The target was a HEPN domain-containing protein from the Cyanobacteriota/Melainabacteria group.

Target sequence: MAVDRKIMAKTYRLKSDESYKAACKSLDEQMYRAVCNRSWYAVMQIITAATYEDLTEVPVPADGKPNWKHERQSSLFRFLAKKHQLPKEQRGLAAEIDIMRERRNDADYVSPNERHANAQSAKRSLETAEKVRAAIFKLIGNRWDAHVQTVLAKDISNG

Starting binder sequence: MDDEDREKRRKEYKKLLKELLEEAIKLYDAFEDLKKNGGSDAEIKKARKKLAKAIEKNIDFFDKYEDVDDEDEENKKIENELFEYIRKIEKAQ

Folding the sequences together gives this model.
Amino acid sequence: MAVDRKIMAKTYRLKSDESYKAACKSLDEQMYRAVCNRSWYAVMQIITAATYEDLTEVPVPADGKPNWKHERQSSLFRFLAKKHQLPKEQRGLAAEIDIMRERRNDADYVSPNERHANAQSAKRSLETAEKVRAAIFKLIGNRWDAHVQTVLAKDISNG
Amino acid sequence: MDDEDREKRRKEYKKLLKELLEEAIKLYDAFEDLKKNGGSDAEIKKARKKLAKAIEKNIDFFDKYEDVDDEDEENKKIENELFEYIRKIEKAQ
């Protein structure tokens, strides 16, 4: 059965919104590991949504999974940024995506390393999530929202 | 990196970028020919895998050469044409 890419894009956008809000609330509650975790998933989910929305047959996720591997996310963002001609300062976010992935790994894994369980690291991860999401919404909201709205209007007409 | 190494890397980028464009054109044309000639489901599936691999190759390429200067006008033209073909490939699927 073919995957409905528009439905997947919408699903991942909504998941990213939820993750981002959870990261913000976690920061308010000084739950810094949770901020790093939720900020990472907000980024992964918005990049995944953009990949589905872009109509790209960017590699089918390995082993039938609905999302790409964590280490692929910065490369996917860099490709999308290049394809859509984002300003150089926004293209540089790919490096920050790699850094926040490591902060999430440190926060989630059984490890004595407490280097990133602090307010500074949490705030940096949340800031990166905000910037990446803003960049992606600019890409999605321009051309792809018009396409999605045309498809949705057609479905309503038929249903 | 000295100027000689930087220039060698820029030449490598341009060469590989041209190869990616040639590959995208070839794969798109082959896929369209297959559809026009009534290719089997198996043939179409195999062609889609080649298109997906081509996209993956492009992702890896721009990741590997993220440090190459965007200011070369010829590179910009080739990049634009490459992404035009990538979009055609996306629509064809």

However plausible, the structures and binding effects described here were computed, not measured.

## Trial 1

In Asp63Gln/Asp69Ile/Lys77Glu, only Asp63 had held steady contacts, hydrogen-bonding to target Ser75 and pairing with target Arg78. Predicted affinity fell sharply against the starting binder, which remained the working design. No reliable complex emerged, leaving the cause unclear.

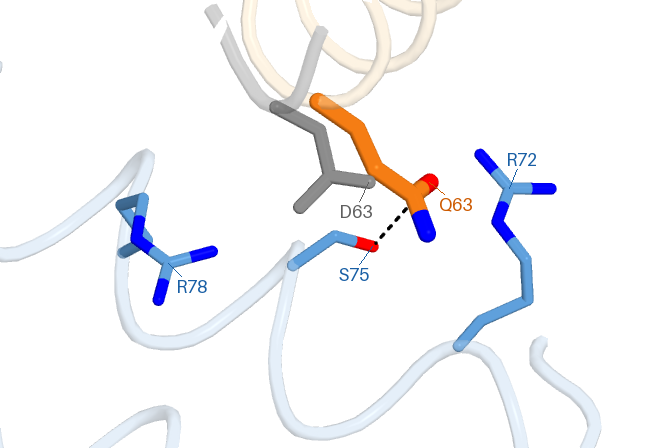
Asp63Gln near target Arg72, Ser75 and Arg78, with the old side chain gray, the new orange and target residues blue. Here and below, any dashes link polar atoms that lie close in one sampled model; the text goes by what most predictions agree on, which may be fewer bonds.

## Trial 2

Asp63Gln/Asp69Ile/Arg87Tyr repeated two edits and replaced Arg87, which had hydrogen-bonded to the backbone of target Lys83. The variant was predicted to bind far less avidly. It could not be placed with confidence, and no single edit could be blamed.

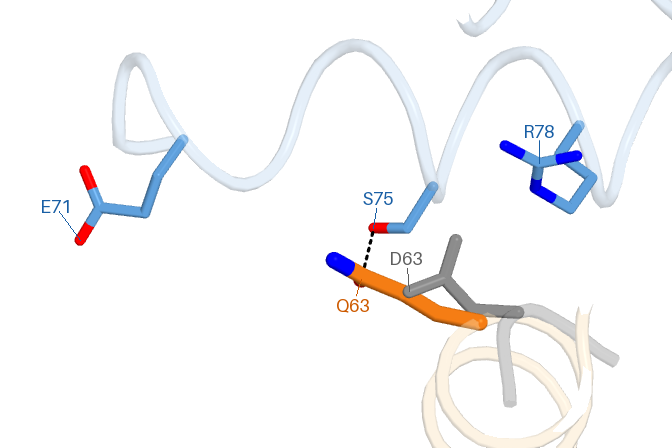
Asp63Gln near target Glu71, Ser75 and Arg78.

## Trial 3

Glu56Asp/Asp60Glu/Arg87Met altered the helix 2 acids paired with target Arg72, along with Arg87 in helix 3. The computed effect on binding was about neutral, and the edits were not kept. Asp56 retained its salt bridge and reached target Val60, Pro61 and Ala62, Glu60 only grazed Arg72, and Met87 rested against target Lys83. Gains and losses may have cancelled.

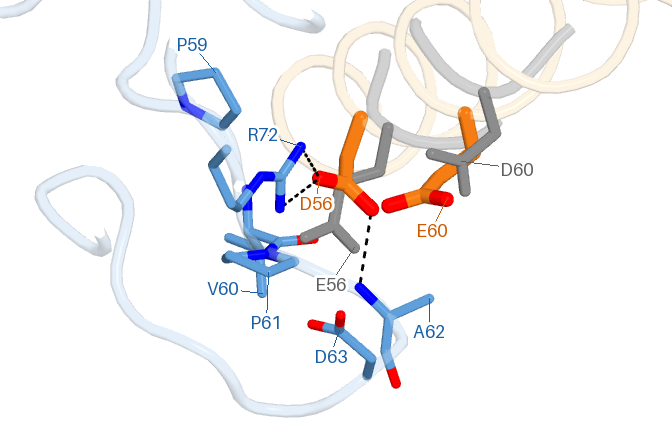
Glu56Asp/Asp60Glu near target Val60, Pro61, Ala62 and Arg72.

## Trial 4

Ala52Leu/Glu71Leu/Gln93Asn changed Ala52, which had brushed target Glu57, Gln93, which had leaned on it, and the unengaged Glu71. Modelled affinity was lower than the working design's. Leu52 met target Pro59 and Leu71 skimmed target Lys82, but Asn93 lost contact. That loss, with binder Asp70 parting from target Arg91, may have outweighed the added packing.

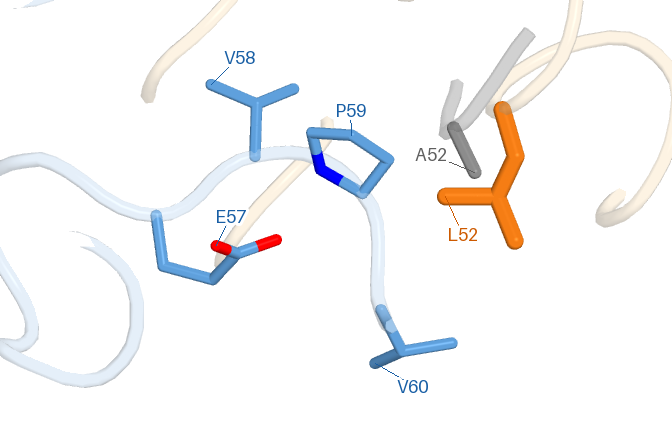
Ala52Leu beside target residues Glu57 to Val60.

## Trial 5

Asp5Glu/Glu56Met/Asp63Thr changed a noncontacting helix 1 residue and removed the acids paired with target Arg72 and Arg78. Predicted affinity decreased. Met56 lay against target Val58 and Arg72, while Thr63 scarcely reached the target. Nonpolar contact probably did not repay the lost polar pairings.

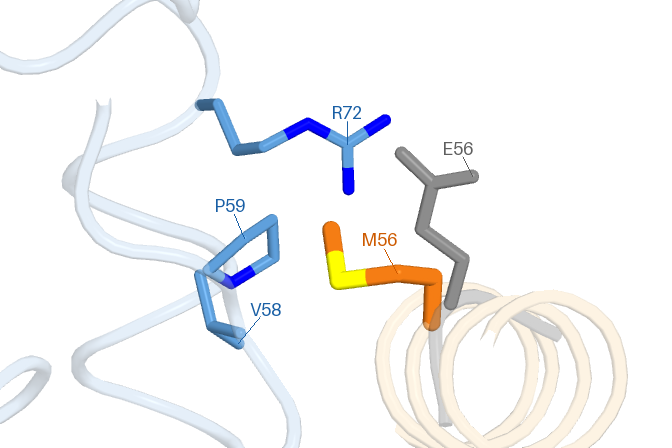
Glu56Met near target Val58, Pro59 and Arg72.

## Trial 6

Glu56Leu/Phe62Tyr/Glu79Pro replaced the acids bridging to target Arg72 and Lys82, and a ring resting on target Phe79 and Lys82. Binding was expected to be much weaker. No dependable pose was found; besides the lost charges, proline may have disrupted helix 3.

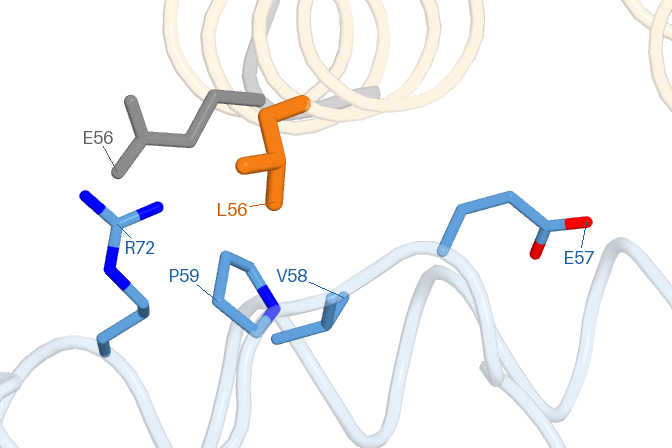
Glu56Leu near target Glu57, Val58, Pro59 and Arg72.

## Trial 7

In Ala42Glu/Glu66Arg/Glu71Asp, only loop residue Glu66 had a steady partner, target Arg78. The computed effect was strongly favorable, and this became the working design. Arg66 formed a salt bridge with target Asp98, hydrogen-bonded to target Ser74 and lay along target Arg78 and Ala94, although binder Asp63 lost its polar bonds. A long cation reaching an unused acid was the likeliest explanation, but the edit was not tested alone.

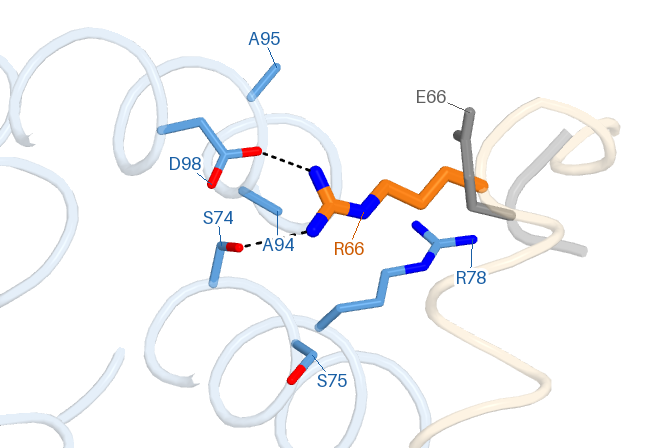
Glu66Arg among target Ser74, Arg78, Ala94 and Asp98.

## Trial 8

Lys36Asp/Asp69Ile/Ile89Val changed two noncontacting residues and Asp69, which now touched target Lys88 and paired with target Arg91. Modelled affinity was far below the new working design's. Without a trustworthy pose, the lost salt bridge could not be separated from effects on the binder's fold.

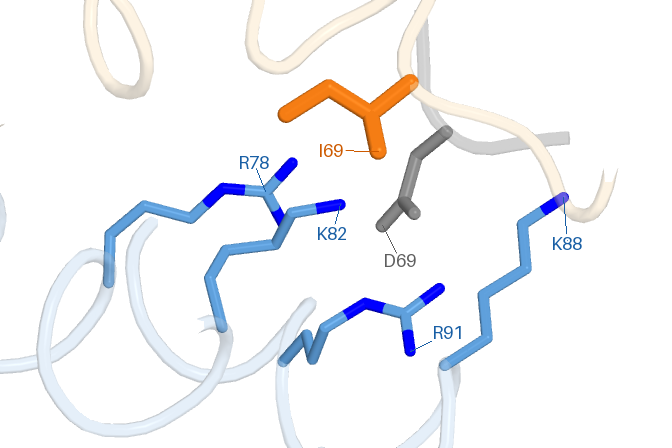
Asp69Ile, overlaid on the earlier pose, near target Arg78, Lys82, Lys88 and Arg91.

## Trial 9

Asp63Thr/Arg66His/Asp69Ile replaced residues contacting target Ser75, Asp98 and Arg91, respectively. Predicted affinity dropped steeply, and the placement was uncertain. Histidine, shorter and mostly neutral, was probably a poor substitute for arginine opposite Asp98.

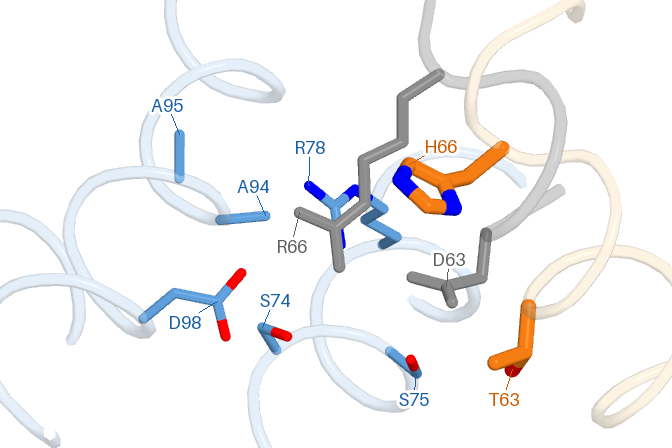
Asp63Thr/Arg66His near target Ser74, Ser75, Arg78 and Asp98.

## Trial 10

Glu56Trp/Ile59Tyr/Phe83Gln altered an acid paired with target Arg72 and two hydrophobic residues covering target Phe79. The binder was predicted to hold far less tightly, with no clear docking arrangement. Bulky rings may have crowded helix 2 against the target, while glutamine gave up aromatic packing.

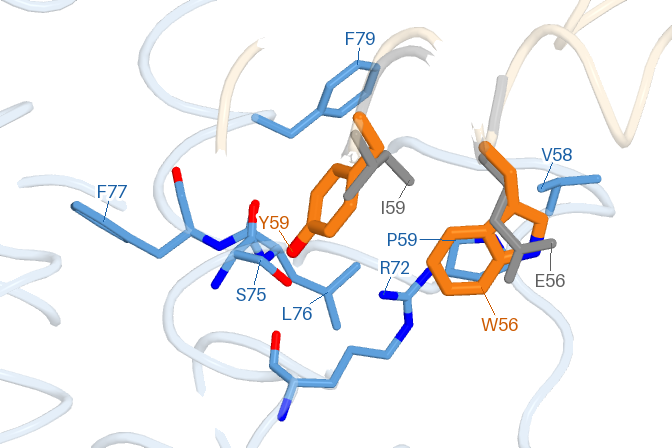
Glu56Trp/Ile59Tyr, overlaid on the earlier pose, near target Pro59, Arg72, Ser75 and Phe79.

## Trial 11

Asp63Thr/Asp67Pro/Asp69Ile removed the aspartates touching target Ser75 and Arg91, and the unengaged one between them. The computed effect was strongly unfavorable. No convincing complex was available to explain it, though proline may have distorted the loop carrying binder Arg66.

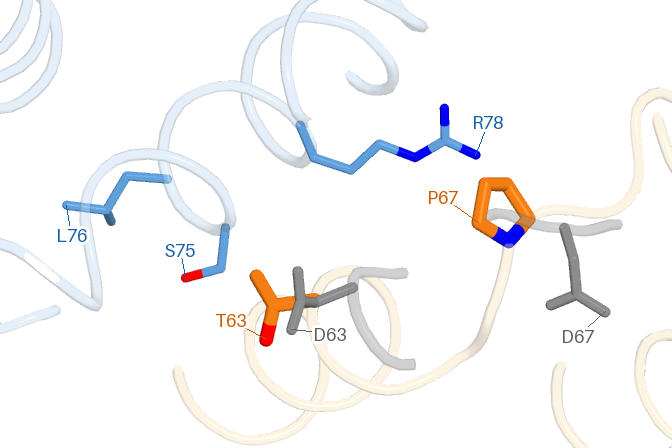
Asp63Thr/Asp67Pro, overlaid on the earlier pose, near target Ser75, Leu76 and Arg78.

## Trial 12

Ala52Ser/Arg66Gly/Phe83Tyr changed residues that had met target Val58, Asp98 and Phe79, respectively. Modelled affinity was much lower, and the pose was unresolved. Glycine removed the arginine's reach and may have loosened the loop, while the new hydroxyls may have suited their nonpolar neighbors poorly.

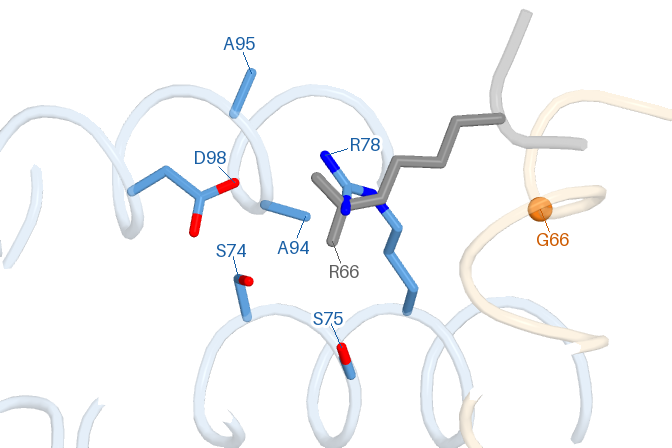
Arg66Gly near target Ser74, Arg78, Ala94 and Asp98.

## Trial 13

Glu56Asp/Asp69Glu/Gln93Tyr resized the acids paired with target Arg72 and Arg91 and replaced the terminal residue touching target Glu57. Predicted affinity declined. Asp56 kept its bridge, but Glu69 and Tyr93 found no steady partners, and binder Arg66 lost target Ser74 and Asp98. Conserving charge apparently did not preserve the loop's geometry.

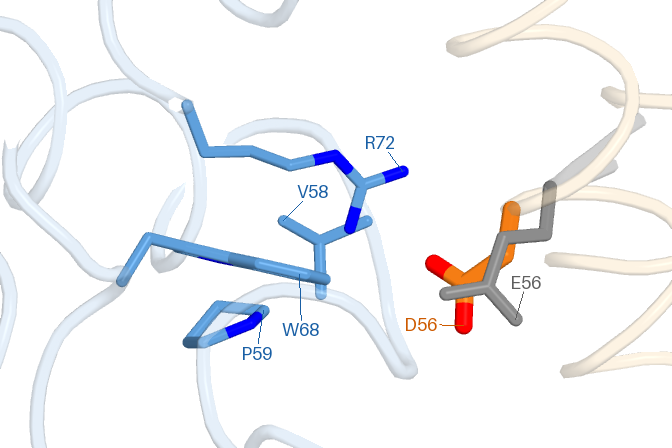
Glu56Asp near target Val58, Pro59, Trp68 and Arg72.

## Trial 14

Ile55Val/Asp60Glu/Phe62Met edited helix 2, where Ile55 had grazed target Val58 and Phe79, Asp60 had paired with target Arg72, and Phe62 had covered target Phe79 and Lys82. Much less avid binding was predicted. Val55 and Met62 both met Phe79, but Glu60 disengaged. Since Asp60Glu had been tolerated in trial 3, losing the aromatic ring may have mattered more.

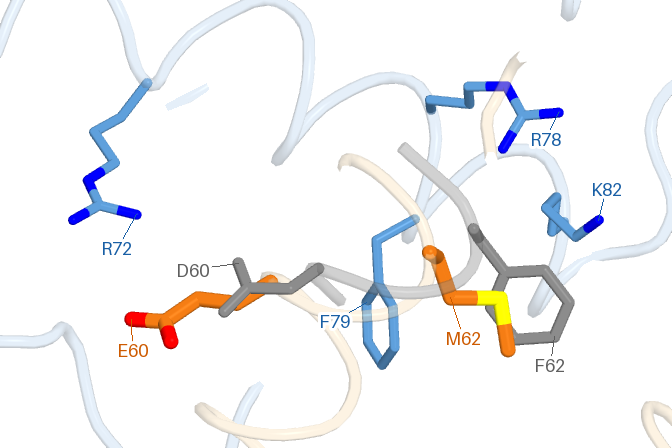
Asp60Glu/Phe62Met near target Arg72, Arg78, Phe79 and Lys82.

## Trial 15

Asp69His/Glu79Phe/Asn80His replaced the polar partners of target Arg91, Lys82 and Gln85. The computed effect was heavily unfavorable, with no well-defined complex. Putting phenylalanine where an acid had complemented Lys82 plausibly contributed.

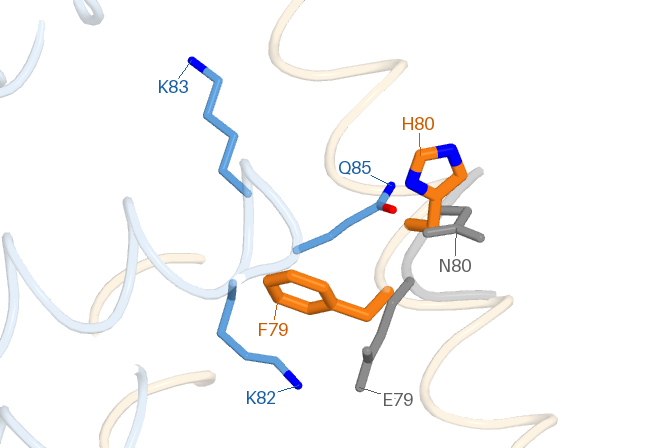
Glu79Phe/Asn80His, overlaid on the earlier pose, near target Lys82, Lys83 and Gln85.

## Trial 16

Ala52Leu/Asp63Asn/Asp69Ser changed residues contacting target Val58, Ser75 and Arg91, respectively. Modelled affinity was far lower. Leu52 met target Glu57 and Asn63 hydrogen-bonded to Ser75, but Ser69 had no steady partner, and hydrogen bonds to target Ser74 and Gln85 disappeared. The new contacts seemingly failed to offset these scattered losses.

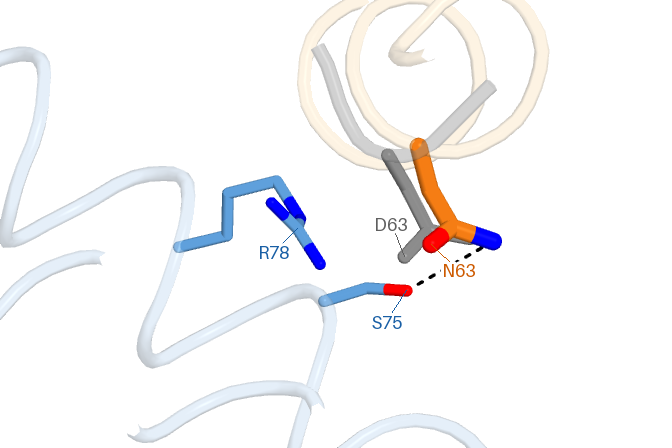
Asp63Asn beside target Ser75 and Arg78.

## Trial 17

Asp63Ser/Arg66Ser/Asp69Ile again replaced the partners of target Ser75, Asp98 and Arg91. Predicted affinity decreased greatly, and no credible pose emerged. Serine at binder position 66 presumably lacked the length and charge to engage Asp98.

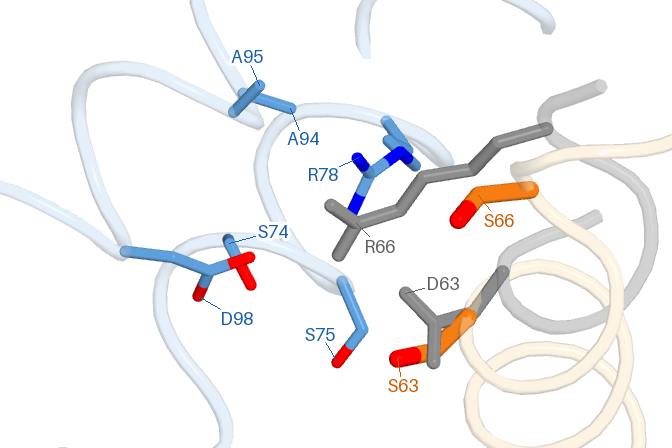
Asp63Ser/Arg66Ser near target Ser74, Ser75, Arg78 and Asp98.

## Trial 18

Phe61Val/Asp63Gln/Asp69Ile changed noncontacting Phe61 in helix 2, Asp63 beside target Ser75, and Asp69 beside target Lys88 and Arg91. The variant was predicted to bind more avidly and became the working design. The pose shifted: Gln63 touched target Glu71 and hydrogen-bonded to target Arg72, with a backbone hydrogen bond to Ser75, while Ile69 rested on target Arg78. Binder Arg66 lost target Ser74 and Arg78 but kept Asp98.

Gln63 and Ile69 had fared badly together in trials 1 and 2, so their value appeared to depend on context. The smaller Val61 may have allowed repacking while Arg66 anchored the loop, but no variant isolated either effect.

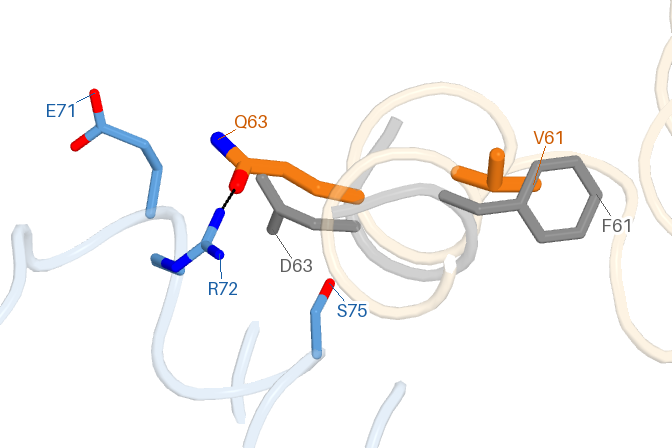
Phe61Val/Asp63Gln near target Glu71, Arg72 and Ser75, with the old binder overlaid on the new pose.

## The final design

The best design came from trial 18 and carried Ala42Glu/Phe61Val/Asp63Gln/Glu66Arg/Asp69Ile/Glu71Asp. Its predicted binding was far better than the starting binder's.

Final sequence: MDDEDREKRRKEYKKLLKELLEEAIKLYDAFEDLKKNGGSDEEIKKARKKLAKAIEKNIDVFQKYRDVIDDDEENKKIENELFEYIRKIEKAQ

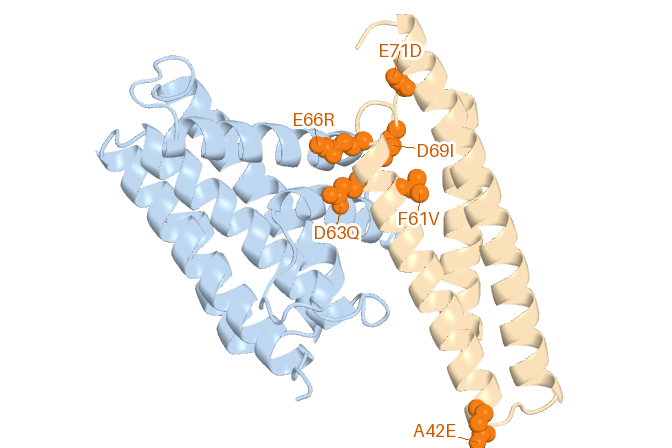
The final complex, with the target pale blue, the binder pale orange and side chains differing from the start as orange spheres.

## What the target wants

The predictions favored a hydrophobic center around target Phe79, supplied by binder Ile55, Ile59, Phe62, Phe83 and Ile86. Around it they favored complementary charges: binder Asp60, Asp70, Glu79 and Glu90 opposite target Arg72, Arg78, Lys82 and Lys83, and a long cation at binder position 66 reaching target Asp98. A hydrogen-bonding glutamine at binder position 63 and a nonpolar isoleucine at 69 were favored only in the design that also held Val61 and Arg66.

The predictions disfavored variants that replaced binder Arg66, Phe62, Phe83 or Glu79, removed the acid at 56, enlarged Ile59, or put proline in the contact loop or helix 3. Every trial combined edits, so these cautions apply more firmly to the combinations than to any single substitution.